A proline, flanked by an asparagine and an aspartate, sits in a loop just past the end of a helix in the target, a YdhG-like domain-containing protein from Hahellaceae.

Target sequence: MTTERIETLLNDIRSLNEEHFAIADKLRQLALAANPDVAEEVKYGGILFSIAGSPFCGIFSYAKHVSIEFSHGATLPDAECSLAGNGKYRRHLKLHTVEDIESKRVESFIALVSRLVNPLS

Starting binder, a nanobody (VHH): QVQLVESGGGLVQAGGSLRLSCGASGTIVSLLAVGWYRQASGKQRELVASITSLGITSYADSVKGRFTISRDNAKNTVYLQMNSLKPEDTAVYYCKAVISSGSYTGHYWGQGTQVTVSS

Here is the predicted structure of the unmutated complex.
């Protein structure tokens, strides 16, 4: 049920933009790889990721880019000022190519925000 | 298809050690995040140790200082070194992994390996 909804969303993204699919698929792999108990669900037109019921990031494909949003992004170290957003908690990165995932250090941000919600230490 | 295989379980006296292994069988796959879980008879399955694709480890309080999770990416294998074993560590131990294989990524469970610690 949930897996079918994820696959349907990814297929829809691919049919509209193959680069956005490549970005979203890689981001999903990185989010799932952050913890063996990461749960994923389709919500708000994207994929939300949580550990033990606590969301930590989400992936959203828009017309011109794919965004990854971090639920507690405001607390992350960000020496290069890569994270965008002015809210109290949420921050995001806009990604236009698969290469942006590495160049904007997305895996490191995912690892940091997932640890904030991990019940193990 | 891809399967996780645990090995290394058995009977050991209290204070002893065992090393569990968790490996993926099948074609070329990547183990990403891996967790070791245990289930004692009549109890719920609990996560005792985890390791991410970046090598970040986490432990339940009940096993901290006694258990060490590690990975060998060349062998595509994750280990759980269990030292100073106690009778309350007796359980079936399972690995759960996030596995990337070609066009899909998903969660997989092993079938489990019994660990019995005698007093």
């Amino acid at each position: 049920m949930t897996t079918e909804r994820i696959e349907t969303l990814l297929n829809d993204i691919r049919s509209l933009n193959e680069e956005h699919f490549a970005i979203a698929d890689k981001l999903r792999q990185l989010a799932l790889a952050a913890n063996p108990d990461v749960a994923e669900e389709v919500k708000y037109g994207g994929i939300l990721f949580s550990i033990a019921g606590s969301p930590f990031c989400g992936i959203f494909s828009y017309a011109k880019h794919v965004s990854i949003e971090f639920s507690h992004g405001a607390t992350l170290p960000d020496a290069e000022c890569s994270l965008a957003g002015n809210g109290k908690y949420r921050r995001h990165l806009k990604l236009h190519t698969v290469e942006d995932i590495e160049s904007k250090r997305v895996e490191s941000f995912i690892a940091l925000v997932s640890r904030l919600v991990n019940p193990l230490s | 298809q891809v399967q996780l295989v645990e090995s290394g379980g058995g009977l050991v006296q209290a204070g002893g050690s065992l090393r569990l292994s968790c490996g993926a069988s099948g074609t070329i796959v990547s183990l990403l995040a891996v967790g070791w879980y245990r289930q004692a008879s009549g109890k719920q399955r609990e996560l005792v140790a985890s390791i991410t694709s970046l090598g970040i480890t986490s432990y339940a309080d009940s096993v901290k200082g006694r258990f060490t999770i590690s990975r060998d990416n060349a062998k595509n294998t994750v280990y759980l070194q269990m030292n100073s074993l106690k009778p309350e560590d007796t359980a079936v131990y399972y690995c759960k992994a996030v596995i990337s294989s070609g066009s899909y990524t998903g969660h997989y469970w092993g079938q489990g390996t019994q660990v019995t610690v005698s007093s």

Structures and outcomes alike are computed: a model's judgment of each predicted interface, not an experiment, decides every verdict. Each variant is made from the best design so far and compared with it. Residues are numbered sequentially along each chain, not by an antibody scheme.

Problem: What happens when L32D+V34T makes the binder's CDR1 more polar?

Solution: The variant ranks worse. Two hydrophobic side chains give way to an acid and an alcohol, but the model cannot place either this or the starting binder reliably, so contacts offer no explanation.

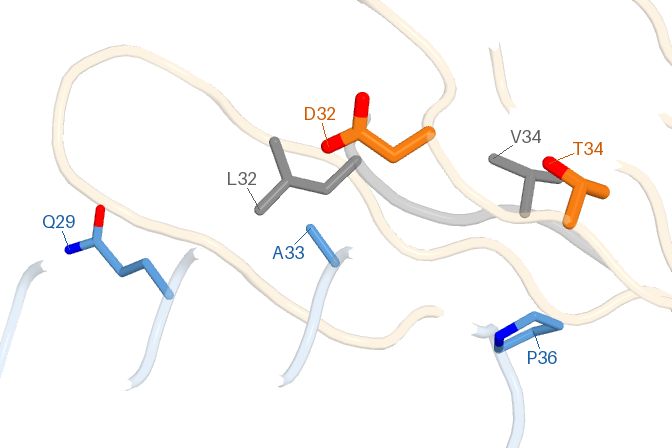
L32D+V34T near target Gln29, Ala33 and Pro36, with old side chains gray, new ones orange and target residues blue. Dashes in these pictures mark polar contacts in a single prediction; only those that persist from model to model count as bonds in the text.

Problem: How does Y59I in CDR2 compare with the start?

Solution: It ranks about the same and is not kept. Exchanging an aromatic ring for a branched chain leaves the binding mode uncertain.

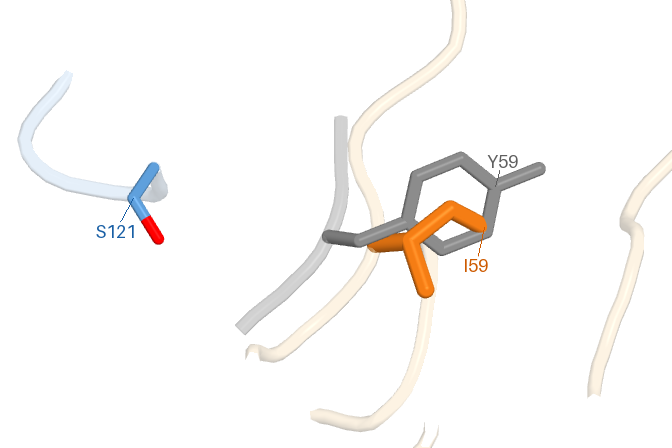
Y59I beside target Ser121.

Problem: What does adding two positive charges to CDR2 with S50K+L54R do?

Solution: Predicted affinity is lower. Without a dependable arrangement of the two chains, neither charge can be tied to a particular conflict.

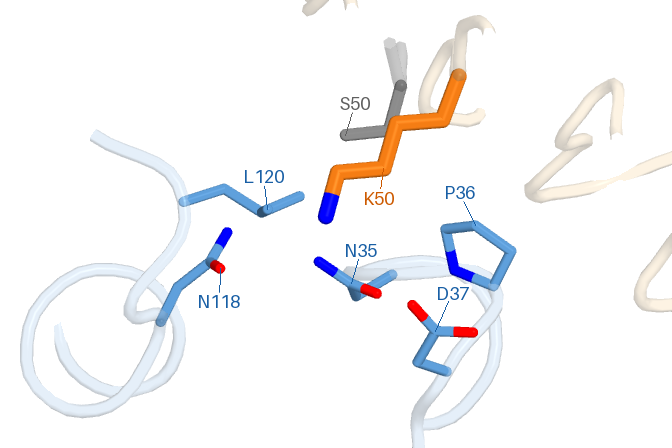
S50K with target Asn35, Pro36, Asp37, Asn118 and Leu120.

Problem: K96M removes a charge from CDR3. How does it fare?

Solution: It is predicted to be harmful. Methionine has much of lysine's length but no amine, which suggests that the charged tip matters, although neither complex is trustworthy enough to show how.

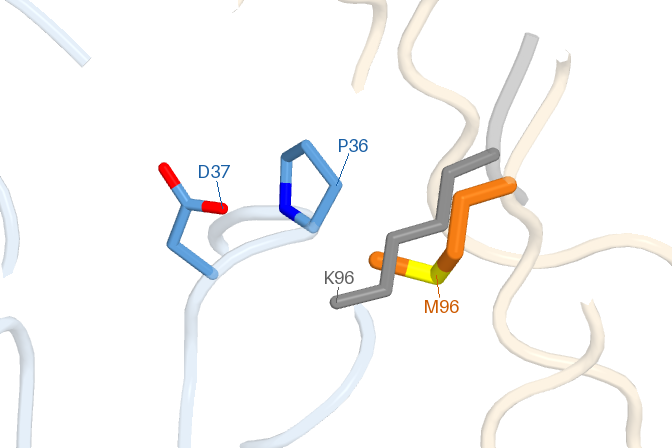
K96M beside target Pro36 and Asp37.

Problem: What follows from T105Y in CDR3?

Solution: The variant is predicted to bind more weakly. A large aromatic replaces the small threonine, and the binder's placement stays unresolved.

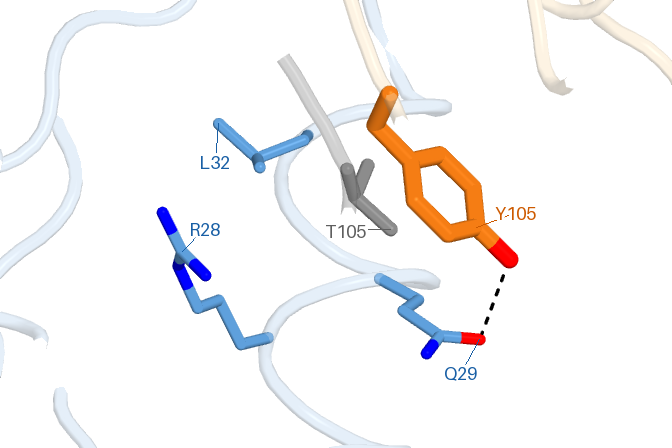
T105Y with target Arg28, Gln29 and Leu32.

Problem: And T105H, a smaller ring at the same position?

Solution: This also ranks worse than the start. Flat rings may suit the position poorly, but there are no reliable contacts to confirm that.

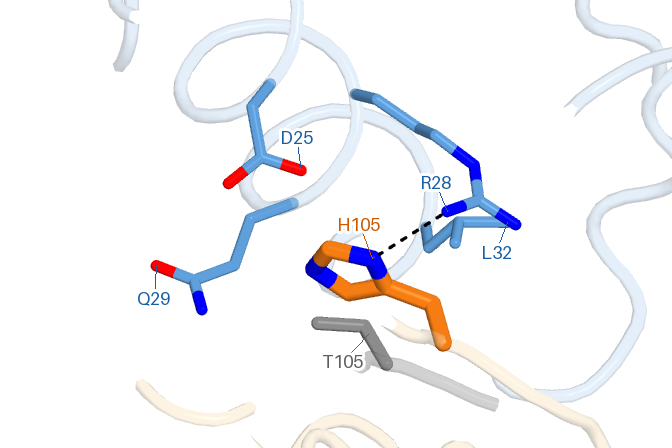
T105H with target Asp25, Arg28, Gln29 and Leu32.

Problem: How does CDR2 respond to T52F?

Solution: By the model, the variant is less likely to bind. Phenylalanine adds bulk and removes a hydroxyl; with the complex still ill defined, either could be responsible.

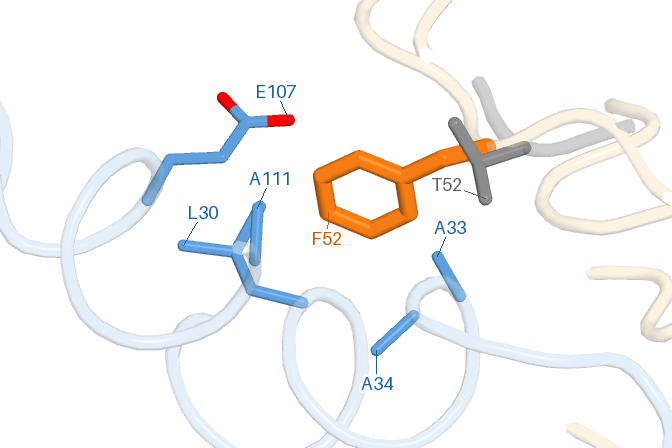
T52F among target Leu30, Ala33, Ala34, Glu107 and Ala111.

Problem: What does S53N, next door in CDR2, do?

Solution: It ranks far better and becomes the best design so far. The model now places the binder with confidence, and binder Asn53 hydrogen bonds to target Glu107. An amide reaches farther than serine's hydroxyl and can donate to a carboxylate, which may help settle the complex.

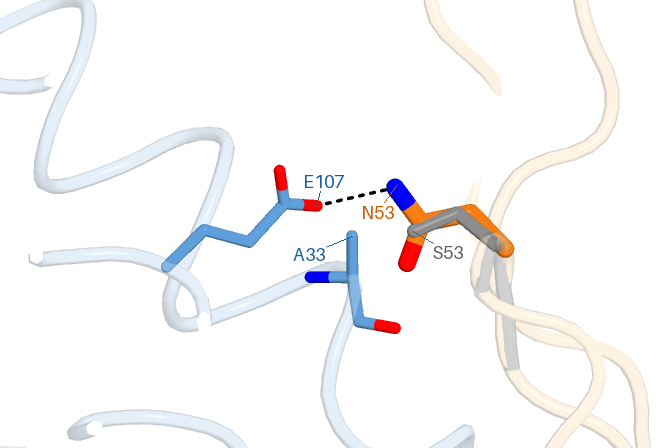
S53N with target Ala33 and Glu107.

Problem: With Asn53 in the binder, what is the effect of S58H+Y59V in CDR2?

Solution: Predicted affinity is far lower. Binder Ser58 hydrogen bonds to target Asn118 and rests against Leu120; histidine still touches Leu120 but bonds to its backbone instead. Binder Val59 loses the tyrosine's faint contact with target Leu120 and Ser121.

Elsewhere, binder His107 gains a bond to the backbone of target Pro36, but bonds to target Ser121 and Gln29 disappear. The disturbance seems widespread and cannot be assigned to one substitution.

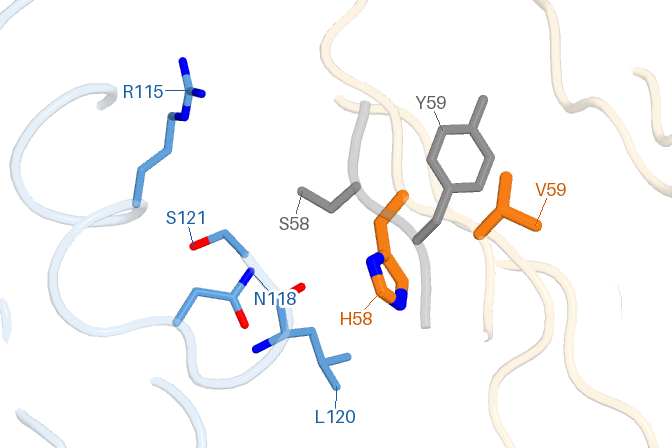
S58H+Y59V with target Arg115, Asn118, Leu120 and Ser121.

Problem: V98I+T105I puts two isoleucines in CDR3. What results?

Solution: The pair ranks worse. Binder Ile98 touches target Pro36 as well as Leu32, and Ile105 spreads across target Arg28, Gln29 and Leu32. However, the backbone hydrogen bond from binder position 105 to Arg28 goes, as do bonds from binder Asn53, Ser100 and His107. The extra packing apparently does not repay those losses.

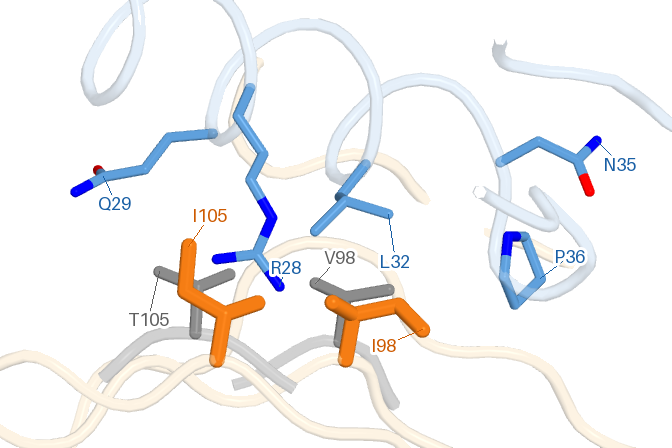
V98I+T105I with target Arg28, Gln29, Leu32, Asn35 and Pro36.

Problem: How does G35R+L54I, spanning CDR1 and CDR2, fare?

Solution: It is predicted to bind far more weakly. Binder Gly35 only grazes target Pro36, whereas arginine forms a salt bridge with target Asp37 and hydrogen bonds to Asn35 and Asn118. Binder Ile54 keeps contact with target Glu107 and adds Ala111.

Yet binder Ala33 comes away from target Ala33 and Pro36, and binder Tyr37 stops packing against Asp37. The long arginine may prop apart surfaces that otherwise fit closely.

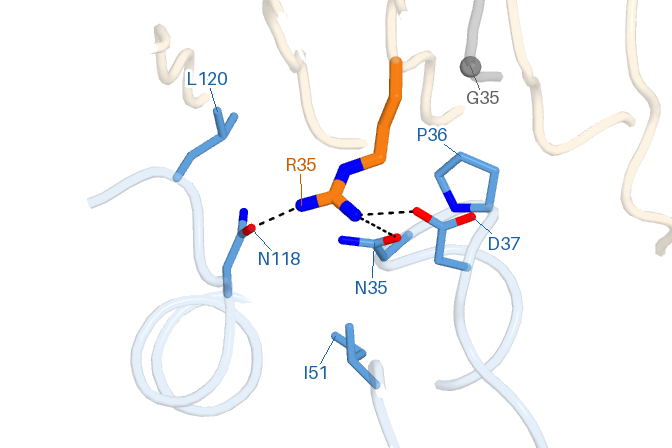
G35R among target Asn35, Pro36, Asp37, Ile51, Asn118 and Leu120.

Problem: What about S100R+T105I in CDR3?

Solution: Predicted affinity is higher, and both substitutions are carried forward. Binder Arg100 keeps serine's hydrogen bond to target Gln29 and adds a salt bridge to Asp25, one helical turn away. Binder Ile105 gives up the backbone bond to target Arg28 and lies against Gln29 and Leu32, while binder Val98 gains contact with target Pro36.

The new charge pair is a plausible benefit, but neither substitution is tested alone.

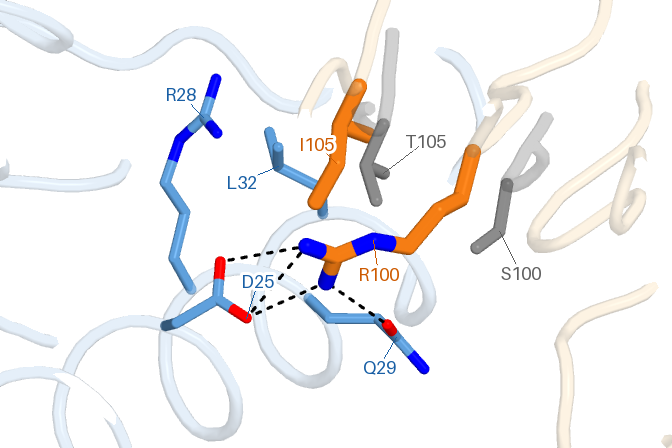
S100R+T105I with target Asp25, Arg28, Gln29 and Leu32.

Problem: T52S+I56L makes two conservative changes in CDR2. What is the outcome?

Solution: The variant is predicted to bind more tightly and is now the best design so far. Binder Ser52 sits against target Ala34 as threonine does, and Leu56, like isoleucine, merely brushes target Ala111 and Arg115. These unchanged contacts do not explain the gain. Both substitutions remove a branch next to the backbone, which might let the loop relax.

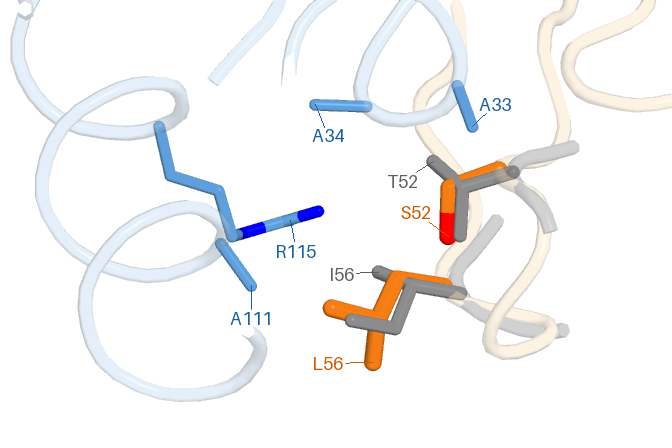
T52S+I56L with target Ala33, Ala34, Ala111 and Arg115.

Problem: How does CDR3 take Y104F+I105R?

Solution: The variant ranks far worse, and the model no longer finds a convincing complex. Beforehand, binder Tyr104 only skims target Glu7, while Ile105 covers target Arg28, Gln29 and Leu32. Arginine could spoil that packing and repel Arg28, though the lost tyrosine hydroxyl may also matter.

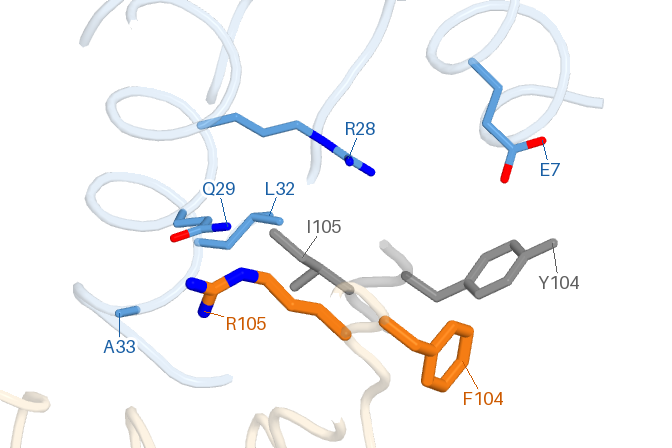
Y104F+I105R with target Glu7, Arg28, Gln29, Leu32 and Ala33.

Problem: What does Y59I do when made in the best design so far?

Solution: It is predicted to be harmless but brings no clear gain, so the tyrosine stays. Either side chain makes only glancing contact with target Leu120, as befits a position at the rim.

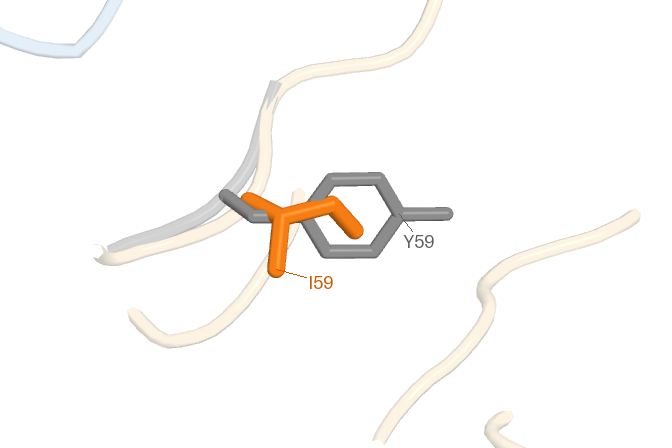
Y59I, with no target residue near enough to draw.

Problem: L32A+G35A shrinks one CDR1 residue and enlarges another. What happens?

Solution: By the model, binding is far less likely. Binder Ala32 retains leucine's contact with target Ala33 but no longer reaches Gln29, and binder Ala35 presses on target Pro36. Binder Ala33, Tyr37 and Ser50 each lose packing, although CDR2 gains hydrogen bonds to target Asn118 and Glu107. Even a methyl may crowd the proline, but the shortened leucine could equally be at fault.

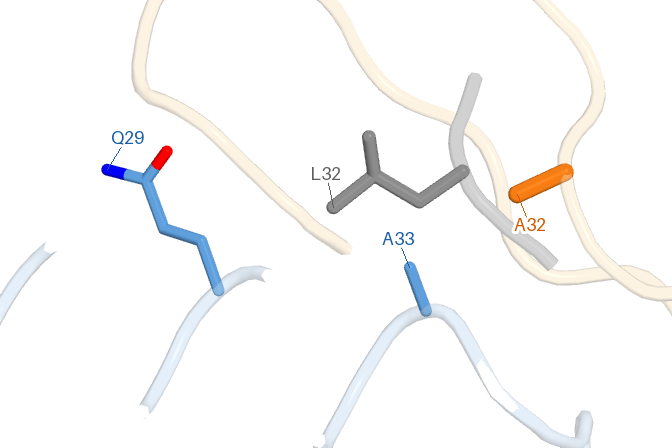
L32A beside target Gln29 and Ala33.

Problem: What comes of adding rings to CDR1 and CDR2 with G35Y+L54H?

Solution: Predicted affinity falls sharply, and the binder shifts on the target. Binder Tyr35 bonds to the backbone of target Ala33 and Asn35 and leans on Pro36, while His54 trades leucine's packing against target Glu107 for marginal contacts. CDR3 picks up interactions, but binder Leu32 and Ala33 lose some, suggesting that the tyrosine displaces its neighbors.

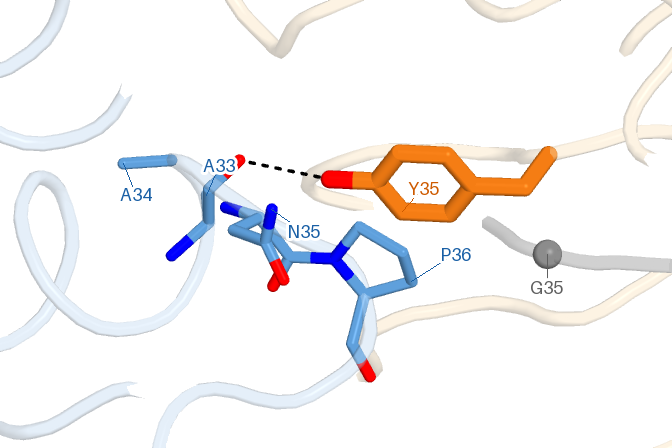
G35Y with target Ala33, Ala34, Asn35 and Pro36.

Problem: Where does S50N+N53D in CDR2 rank?

Solution: It ranks about level and is not adopted. Binder Asn50 meets target Pro36 as serine does. Binder Asp53 keeps asparagine's packing and main-chain hydrogen bond with target Ala33, despite bringing a like charge near Glu107. By this stage Asn53 no longer bonds to Glu107, and reliance on the backbone may explain the tolerance.

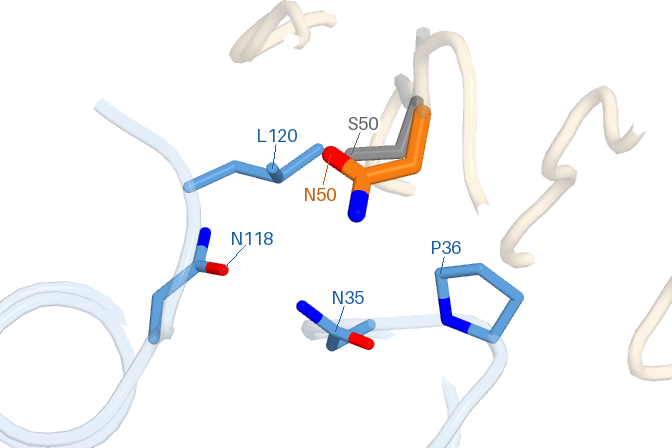
S50N with target Asn35, Pro36, Asn118 and Leu120.

Problem: What does G35E do on its own in CDR1?

Solution: It is predicted to be very harmful. Glutamate loses glycine's light touch on target Pro36 and finds no stable partner. CDR3 gains contacts, but binder Ala33 again parts from target Ala33 and Pro36, and binder Tyr37 loses its packing on Asp37.

Repulsion from target Asp37 may contribute. However, variants with arginine, alanine or tyrosine here also rank far worse, albeit with second substitutions, so lack of room is the simplest shared inference.

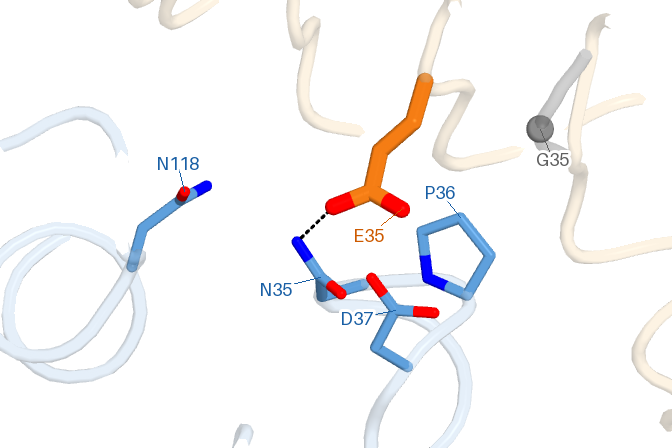
G35E with target Asn35, Pro36, Asp37 and Asn118.

The best design overall carries T52S+S53N+I56L+S100R+T105I. It ranks far better than the start and has a confidently modelled interface.

Final sequence: QVQLVESGGGLVQAGGSLRLSCGASGTIVSLLAVGWYRQASGKQRELVASISNLGLTSYADSVKGRFTISRDNAKNTVYLQMNSLKPEDTAVYYCKAVIRSGSYIGHYWGQGTQVTVSS

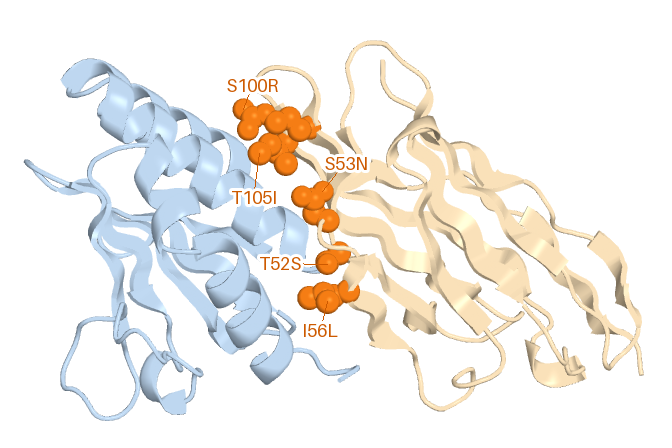
The final complex, with the target pale blue, the binder pale orange and side chains that differ from the start as orange spheres.

The predictions favor a close fit around the target's Pro36 loop. Binder Ala33, Ser50 and Val98 surround the proline with compact side chains, and Gly35 appears to leave it room. Binder Lys96 supplies a positive charge and Tyr37 a hydrogen bond for target Asp37, while binder His107 bonds to the loop's backbone.

Along the preceding helix, they favor aliphatic side chains at binder positions 32 and 105, with Arg100 reaching target Asp25. In CDR2, they favor asparagine over serine at 53, with aspartate tolerated alongside Asn50, and the pairing of Ser52 with Leu56. Binder Leu54 rests on target Glu107, while binder Leu47, Thr57 and the small, polar Ser58 hold the target's C-terminal stretch.

The predictions argue against any side chain at binder position 35, rings at 52 or 105, and loss of the charge at 96. Less certainly, since the evidence comes from pairs, they disfavor arginine at 105, histidine at 58 and removal of binder Leu32. New hydrogen bonds and salt bridges appear to be a poor trade when they cost the close packing around the target's proline.